# Interface mutations in a minibinder against a DUF5318 domain-containing protein

The site on this DUF5318 domain-containing protein posed a mixed chemical problem. A binder had to cover aliphatic and aromatic side chains while also satisfying nearby charged residues and exposed backbone groups, which are costly to remove from water without a hydrogen-bonding partner.

Target sequence: MDYRLLREATLAGVRAGRIPRSDACDAHPELLRAARSYSEKTAEPCPLCGEGLLALVRYVFGPRLPPSGRCVATTGDWERIRRRKGDFTCYVVEVCPDCSWNHLRSRFGVAGCG

Starting sequence of the 88-residue minibinder: QSAMARFSKEFPLVLRGYLPSRAYNIFLIMMDTLKRNGYGEEDFLKDFKGFDVDNVNPDNVMEGYEKMKRVMRKHLPEQFKKFMELLQ

Structure prediction before any mutation:
Amino acid sequence: MDYRLLREATLAGVRAGRIPRSDACDAHPELLRAARSYSEKTAEPCPLCGEGLLALVRYVFGPRLPPSGRCVATTGDWERIRRRKGDFTCYVVEVCPDCSWNHLRSRFGVAGCG
Amino acid sequence: QSAMARFSKEFPLVLRGYLPSRAYNIFLIMMDTLKRNGYGEEDFLKDFKGFDVDNVNPDNVMEGYEKMKRVMRKHLPEQFKKFMELLQ
Repeated sequence: MDYRLLREATLAGVRAGRIPRSDACDAHPELLRAARSYSEKTAEPCPLCGEGLLALVRYVFGPRLPPSGRCVATTGDWERIRRRKGDFTCYVVEVCPDCSWNHLRSRFGVAGCG
Repeated sequence: QSAMARFSKEFPLVLRGYLPSRAYNIFLIMMDTLKRNGYGEEDFLKDFKGFDVDNVNPDNVMEGYEKMKRVMRKHLPEQFKKFMELLQ
């Protein structure tokens, strides 16, 4: 699933003044920490500030994982998920570490093998 | 197009201006979780009886948000508990 249309609507709302910038650039401290140290770095500029480069933070939800989800970044993290029994869902959040912009980008299913 | 499909498209657009990103992202995940767990048109029409699902607007959007949280609690109580912990 792709959240691109909702993301673009949010950006349009912020640029038009319908959405306060403080409501869009409000990444939680835990999310910012993950964006800086446990994420996929991209070359994509932040769509609001234009200065920071977006980081992709991934949270996996599924059986026997923490209520807040499991933050995954490395091949080893993914191997641990794939070894588990059950079906898992990964949510990808884009984060600007400079201005704290954050929005859901996509989600995909991950089947465990048991 | 079903009533749930129209609502699912429009409601997040109106709601966006009334929540900070943390709550909004969690709400999007909640909606996705309901759908992936078999929540459908029949459930939706029953749960949203009395709410004007075809006219979401600034006057009713927060009522709709509170109703969606109650729906999540009803149908997926364990996941609801975990999502509410994330908002704290």

All structures and effects on binding described here came from computational prediction, and none was measured at the bench. Each step introduced a mutation into the parent sequence, meaning the best design up to that point.

## 1. p.Ser21Pro

With p.Ser21Pro, predicted binding suffered severely. Binder Ser21, at the start of helix 2, had hydrogen-bonded to the backbone of target Asp23 and Ala24, and its own backbone had bonded to target Asp23 and Asp26. The variant could not be placed reliably on the target. Proline lacks both a hydroxyl and an amide hydrogen, so it probably could not sustain this network. Serine was retained.

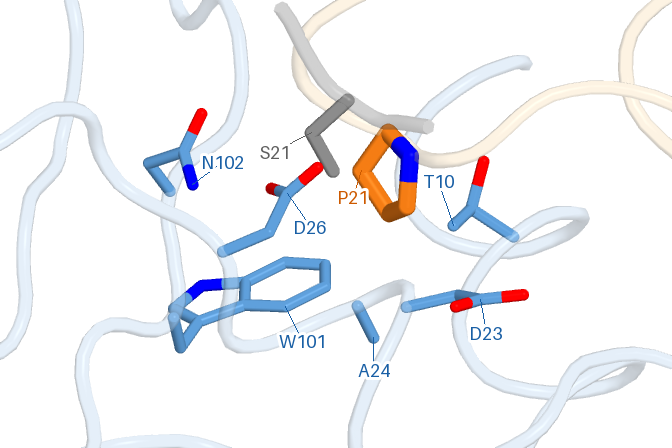
The p.Ser21Pro site, with the old side chain in gray, the new one in orange and target residues, including Asp23, Ala24 and Asp26, in blue. The close-ups each come from a single predicted structure, whose polar contacts are dashed; the text counts only contacts that most of the models share.

## 2. p.Ser21His

The p.Ser21His mutation was predicted to render the binder far less potent than the parent sequence. No dependable bound arrangement emerged. Histidine preserves the backbone amide hydrogen, which suggested that the small size or hydroxyl of serine also mattered beside target Asp23 and Ala24. The mutation was discarded.

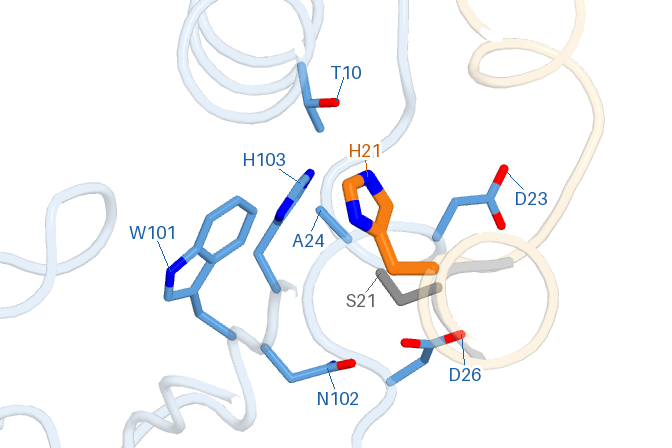
The p.Ser21His site with target Asp23, Ala24, Asp26 and Asn102.

## 3. p.Leu13Arg

The binder with p.Leu13Arg was expected to bind far more avidly than the parent sequence. In helix 1, Leu13 had rested against target Leu6, which arginine only grazed. Elsewhere, binder Arg22 gained a hydrogen bond to the backbone of target Asp26, and binder Glu78 settled against target Pro67. The benefit may have reflected a shift in how the binder sat, since local packing did not explain it. The mutation was carried forward.

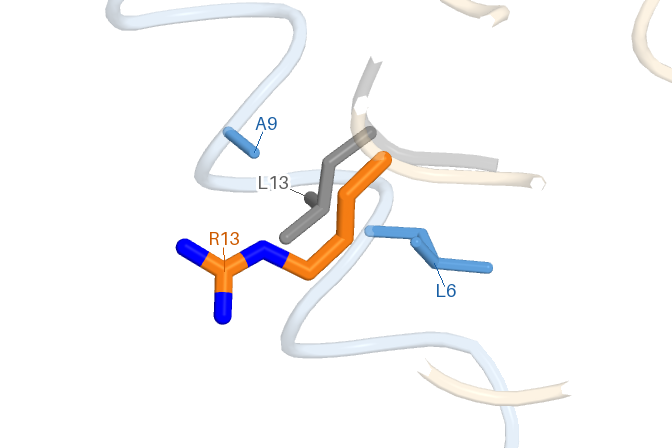
The p.Leu13Arg site with target Leu6 and Ala9.

## 4. p.Pro20Asn

On introduction of p.Pro20Asn, modelled binding deteriorated sharply. Binder Pro20, in the loop before helix 2, had lain against target Asp23, whereas the variant had no convincing placement. The rigid ring may have held neighbouring binder Ser21 in position for hydrogen bonding. Proline was kept.

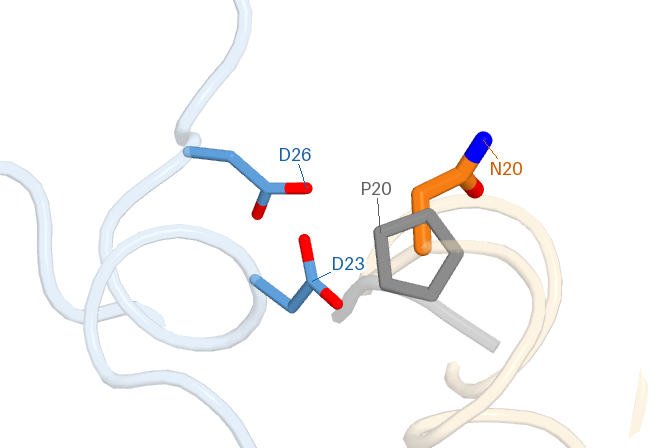
The p.Pro20Asn site with target Asp23 and Asp26.

## 5. p.Gln79His

The p.Gln79His mutation left the binder much less potent in the prediction. Gln79, in helix 5, had contacted target Phe61 and Pro67, but histidine reached only Pro67. Binder Ser21 and Arg22 also lost hydrogen bonds to the target backbone, although binder Asn25 gained packing against target Leu104. A less flexible ring possibly fitted poorly here and disturbed the wider interface. The parent sequence stood.

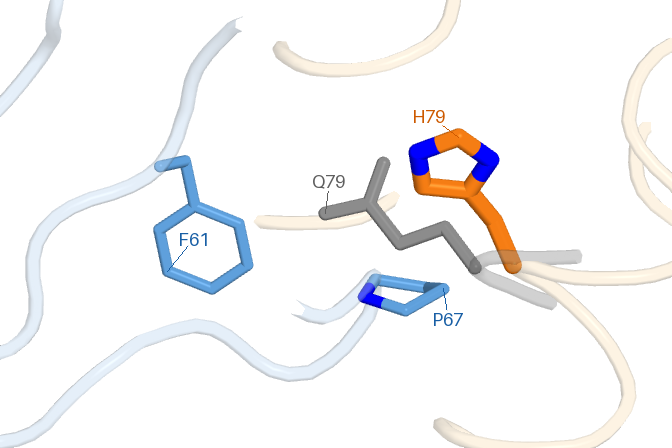
The p.Gln79His site with target Phe61 and Pro67.

## 6. p.Arg16His

The binder carrying p.Arg16His was expected to bind far less avidly than the parent sequence. Arg16, in helix 1, had spanned target Thr10 and Ile19, while histidine met only Ile19. Binder Ser21 and Arg22 again lost hydrogen bonds to the target backbone, and binder Asn25 again packed against target Leu104. Histidine apparently lacked the necessary reach, and arginine remained.

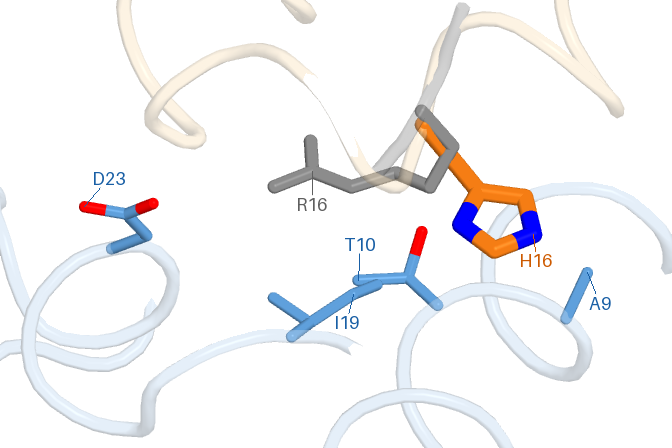
The p.Arg16His site with target Thr10 and Ile19.

## 7. p.Gly17Val

In the case of p.Gly17Val, computed binding suffered. Gly17, in binder helix 1, had scarcely met target Ile19, and valine only brushed target Arg18 and Ile19. Binder Asn25 and Ile29 gained packing, while Arg22 lost its hydrogen bond to the backbone of target Asp26. These mixed changes gave no clear explanation, though a β-branched residue may have suited the local backbone poorly. Valine was not adopted.

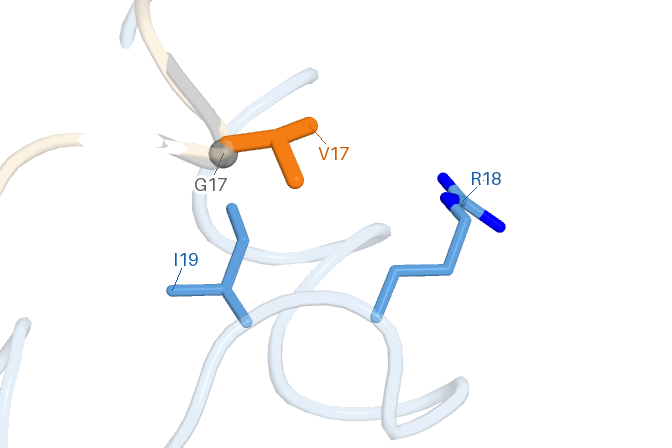
The p.Gly17Val site with target Arg18 and Ile19.

## 8. p.Glu78Thr

The p.Glu78Thr mutation was predicted to make the binder less potent than the parent sequence. Both residues at this helix 5 position leaned on target Pro67, so the contacts did not account for the decline. The lost charge or the lower helix propensity of threonine could have contributed. Glutamate was retained.

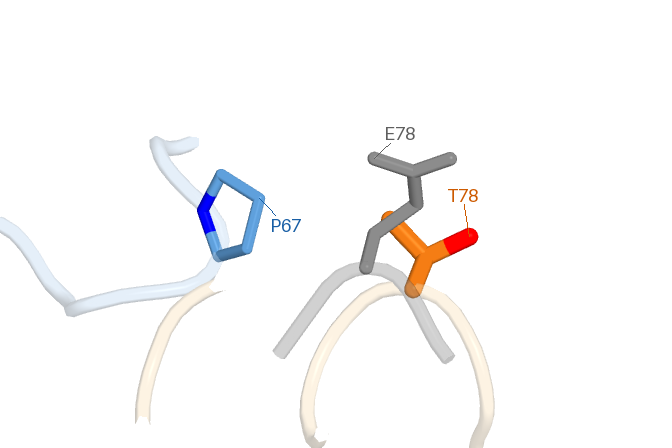
The p.Glu78Thr site with target Pro67.

## 9. p.Ser21Phe

The binder with p.Ser21Phe was expected to bind much less avidly. In the parent sequence, Ser21 nestled against target Ala24 and hydrogen-bonded with target Asp23, Asp26 and the backbone of Asn102. Phenylalanine yielded no trustworthy complex and was rejected. Together with the proline and histidine results, this pointed to a cramped polar site.

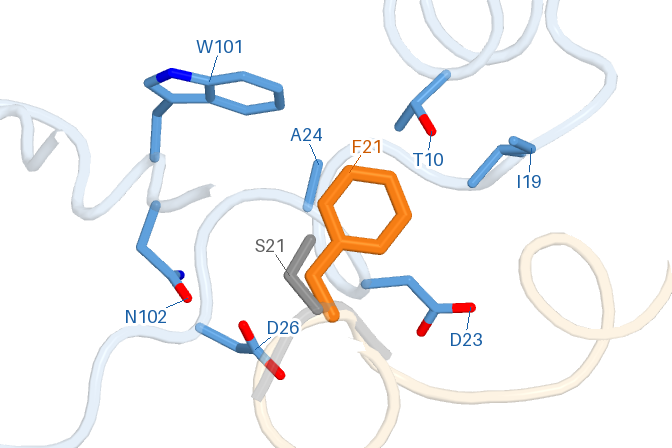
The p.Ser21Phe site with target Asp23, Ala24, Asp26 and Asn102.

## 10. p.Arg16Leu

With p.Arg16Leu, predicted binding fell steeply. The variant's position on the target was uncertain, leaving no reliable counterpart to the arginine contacts with target Thr10 and Ile19. Since neither leucine nor histidine could substitute, length, positive charge or both were probably involved. The parent sequence was unchanged.

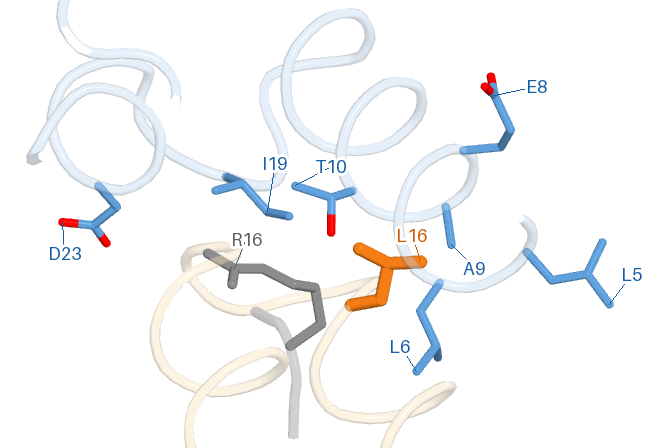
The p.Arg16Leu variant laid onto the earlier design's pose, with target Leu6, Thr10 and Ile19.

## 11. p.Arg22Asn

The p.Arg22Asn mutation was predicted to leave the binder about as potent as the parent sequence. Arg22, in helix 2, had formed a salt bridge with target Asp26, bonded to its backbone and lain against target His28. Asparagine lost these interactions but kept the packing against Asp26 and the hydrogen bond from the binder's own backbone. The contacts specific to arginine therefore seemed dispensable, although the mutation offered no gain and was not kept.

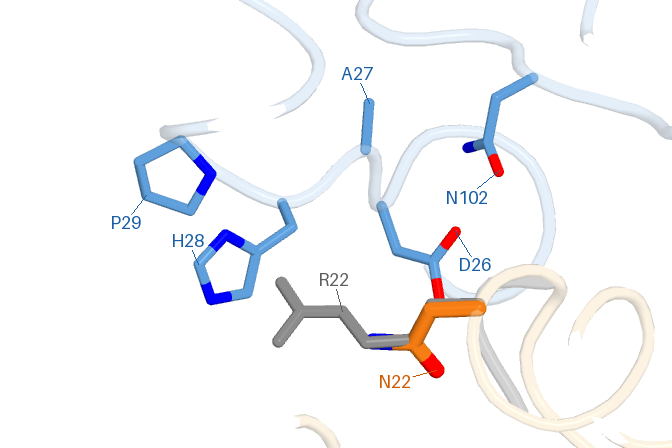
The p.Arg22Asn site with target Asp26 and His28.

## 12. p.Ile29Tyr

The binder bearing p.Ile29Tyr was expected to bind far less avidly. Ile29, in helix 2, had packed against target Tyr91 and Leu104, and no credible binding mode was found with tyrosine. The larger ring and its hydroxyl probably could not be accommodated on this hydrophobic strand surface. Isoleucine stayed.

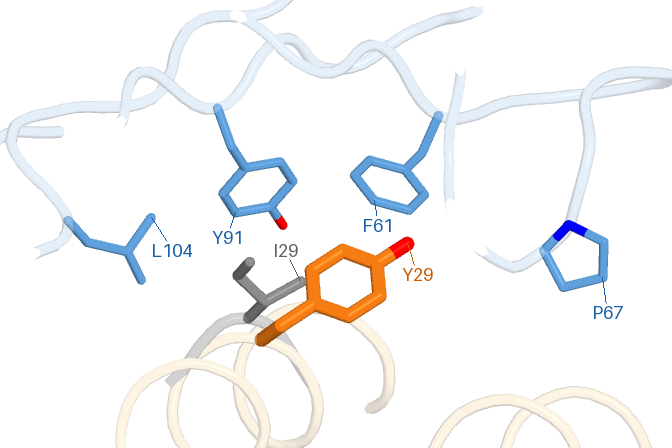
The p.Ile29Tyr site with target Phe61, Tyr91 and Leu104.

## 13. p.Gly17Pro

On introduction of p.Gly17Pro, modelled binding improved. Like valine, proline merely skimmed target Arg18 and Ile19, where glycine had grazed Ile19 alone, so contacts did not explain the gain. Its ring may instead have fixed the binder backbone in a favorable conformation. The mutation joined p.Leu13Arg in the parent sequence.

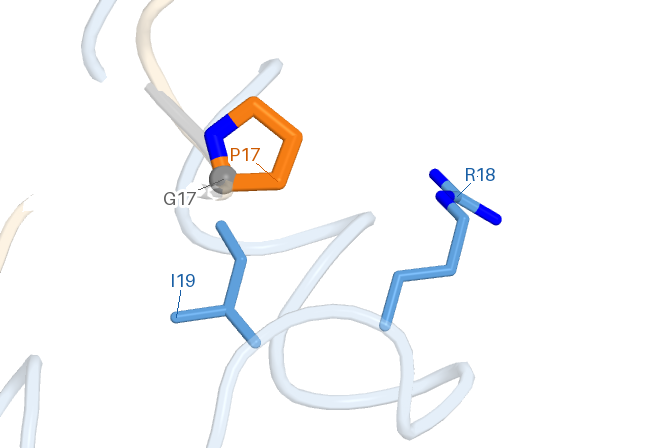
The p.Gly17Pro site with target Arg18 and Ile19.

## 14. p.Pro17Trp

The p.Pro17Trp mutation was predicted to render the binder far less potent. Tryptophan turned a glancing contact with target Arg18 into real packing, and binder Ile29 and Asp32 gained packing against target Phe61 and Arg107, respectively. The added contacts did not explain the decline, which again suggested that backbone geometry mattered more at this position. Proline was retained.

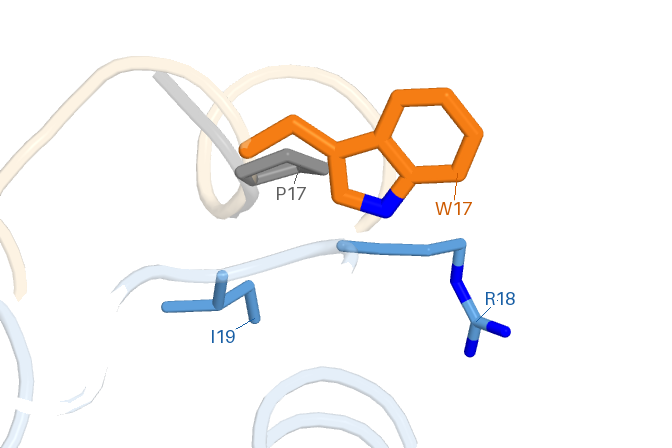
The p.Pro17Trp site with target Arg18 and Ile19.

## 15. p.Thr33Gln

The binder with p.Thr33Gln was expected to bind more avidly than the parent sequence. Thr33, in helix 2, had hardly reached target Tyr91. Glutamine packed against target Phe61 and Tyr91 and hydrogen-bonded to the latter. Binder Ile29 and Asp32 also gained packing, while binder Arg36 lost its interactions with target Thr89 and Tyr91. A longer side chain with an amide tip plausibly suited this aromatic but partly polar patch. The mutation was carried forward.

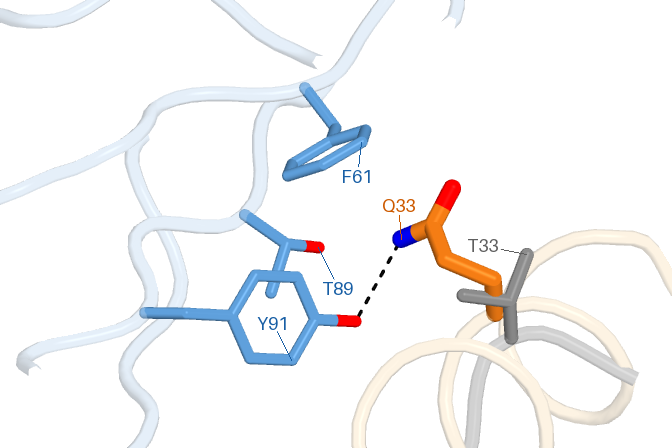
The p.Thr33Gln site with target Phe61, Thr89 and Tyr91.

## 16. p.Arg36Thr

With p.Arg36Thr, computed binding was essentially unaffected. Arg36, in binder helix 2, had placed its positive charge near target Arg107, whereas threonine hydrogen-bonded to that residue. The exchange looked chemically favorable, so this position may have contributed little in either form. The parent sequence was kept.

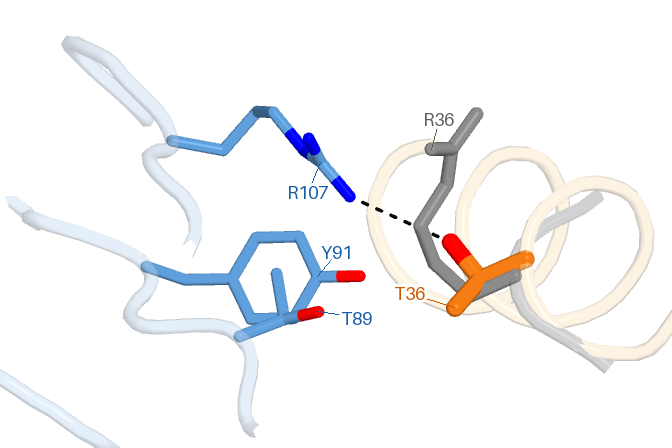
The p.Arg36Thr site with target Thr89, Tyr91 and Arg107.

## Final design and preferences of the site

The best design combined p.Leu13Arg, p.Gly17Pro and p.Thr33Gln. It was predicted to bind far better than the starting design, and its interface was modelled with confidence.

Final sequence: QSAMARFSKEFPRVLRPYLPSRAYNIFLIMMDQLKRNGYGEEDFLKDFKGFDVDNVNPDNVMEGYEKMKRVMRKHLPEQFKKFMELLQ

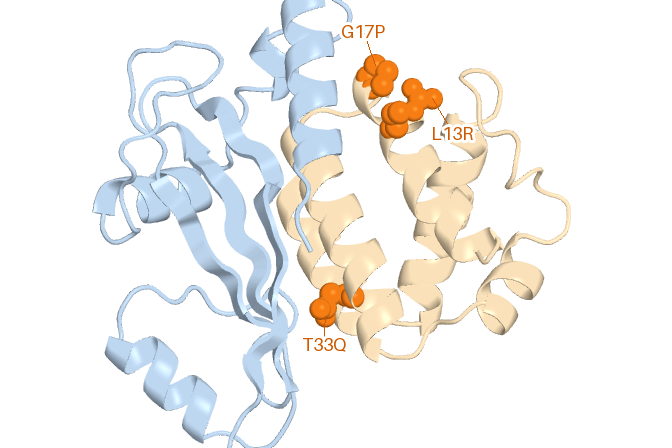
The whole final complex, with the target in pale blue, the binder in pale orange and side chains that differ from the start as orange spheres.

The predictions favored an interface centered on binder helix 2. At its start, rigid Pro20 and small, polar Ser21 met the target segment from Asp23 to Asp26. Further along, aliphatic Ile29 covered target Phe61, Tyr91 and Leu104, and binder Gln33 offered an amide to Tyr91. Binder Asn25, Leu28 and Asp32 supplied hydrogen bonds, hydrophobic packing and a salt bridge, but were never varied.

On the binder's flanks, the predictions favored arginine over leucine at position 13, the long arginine side chain at 16, proline at 17, and Glu78 and Gln79 beside target Pro67. Binder positions 22 and 36 tolerated the smaller polar residues tried. The changes to avoid, by these predictions, were rings at binder position 21, tyrosine at 29, shorter side chains at 16, valine or tryptophan at 17, asparagine at 20, threonine at 78 and histidine at 79.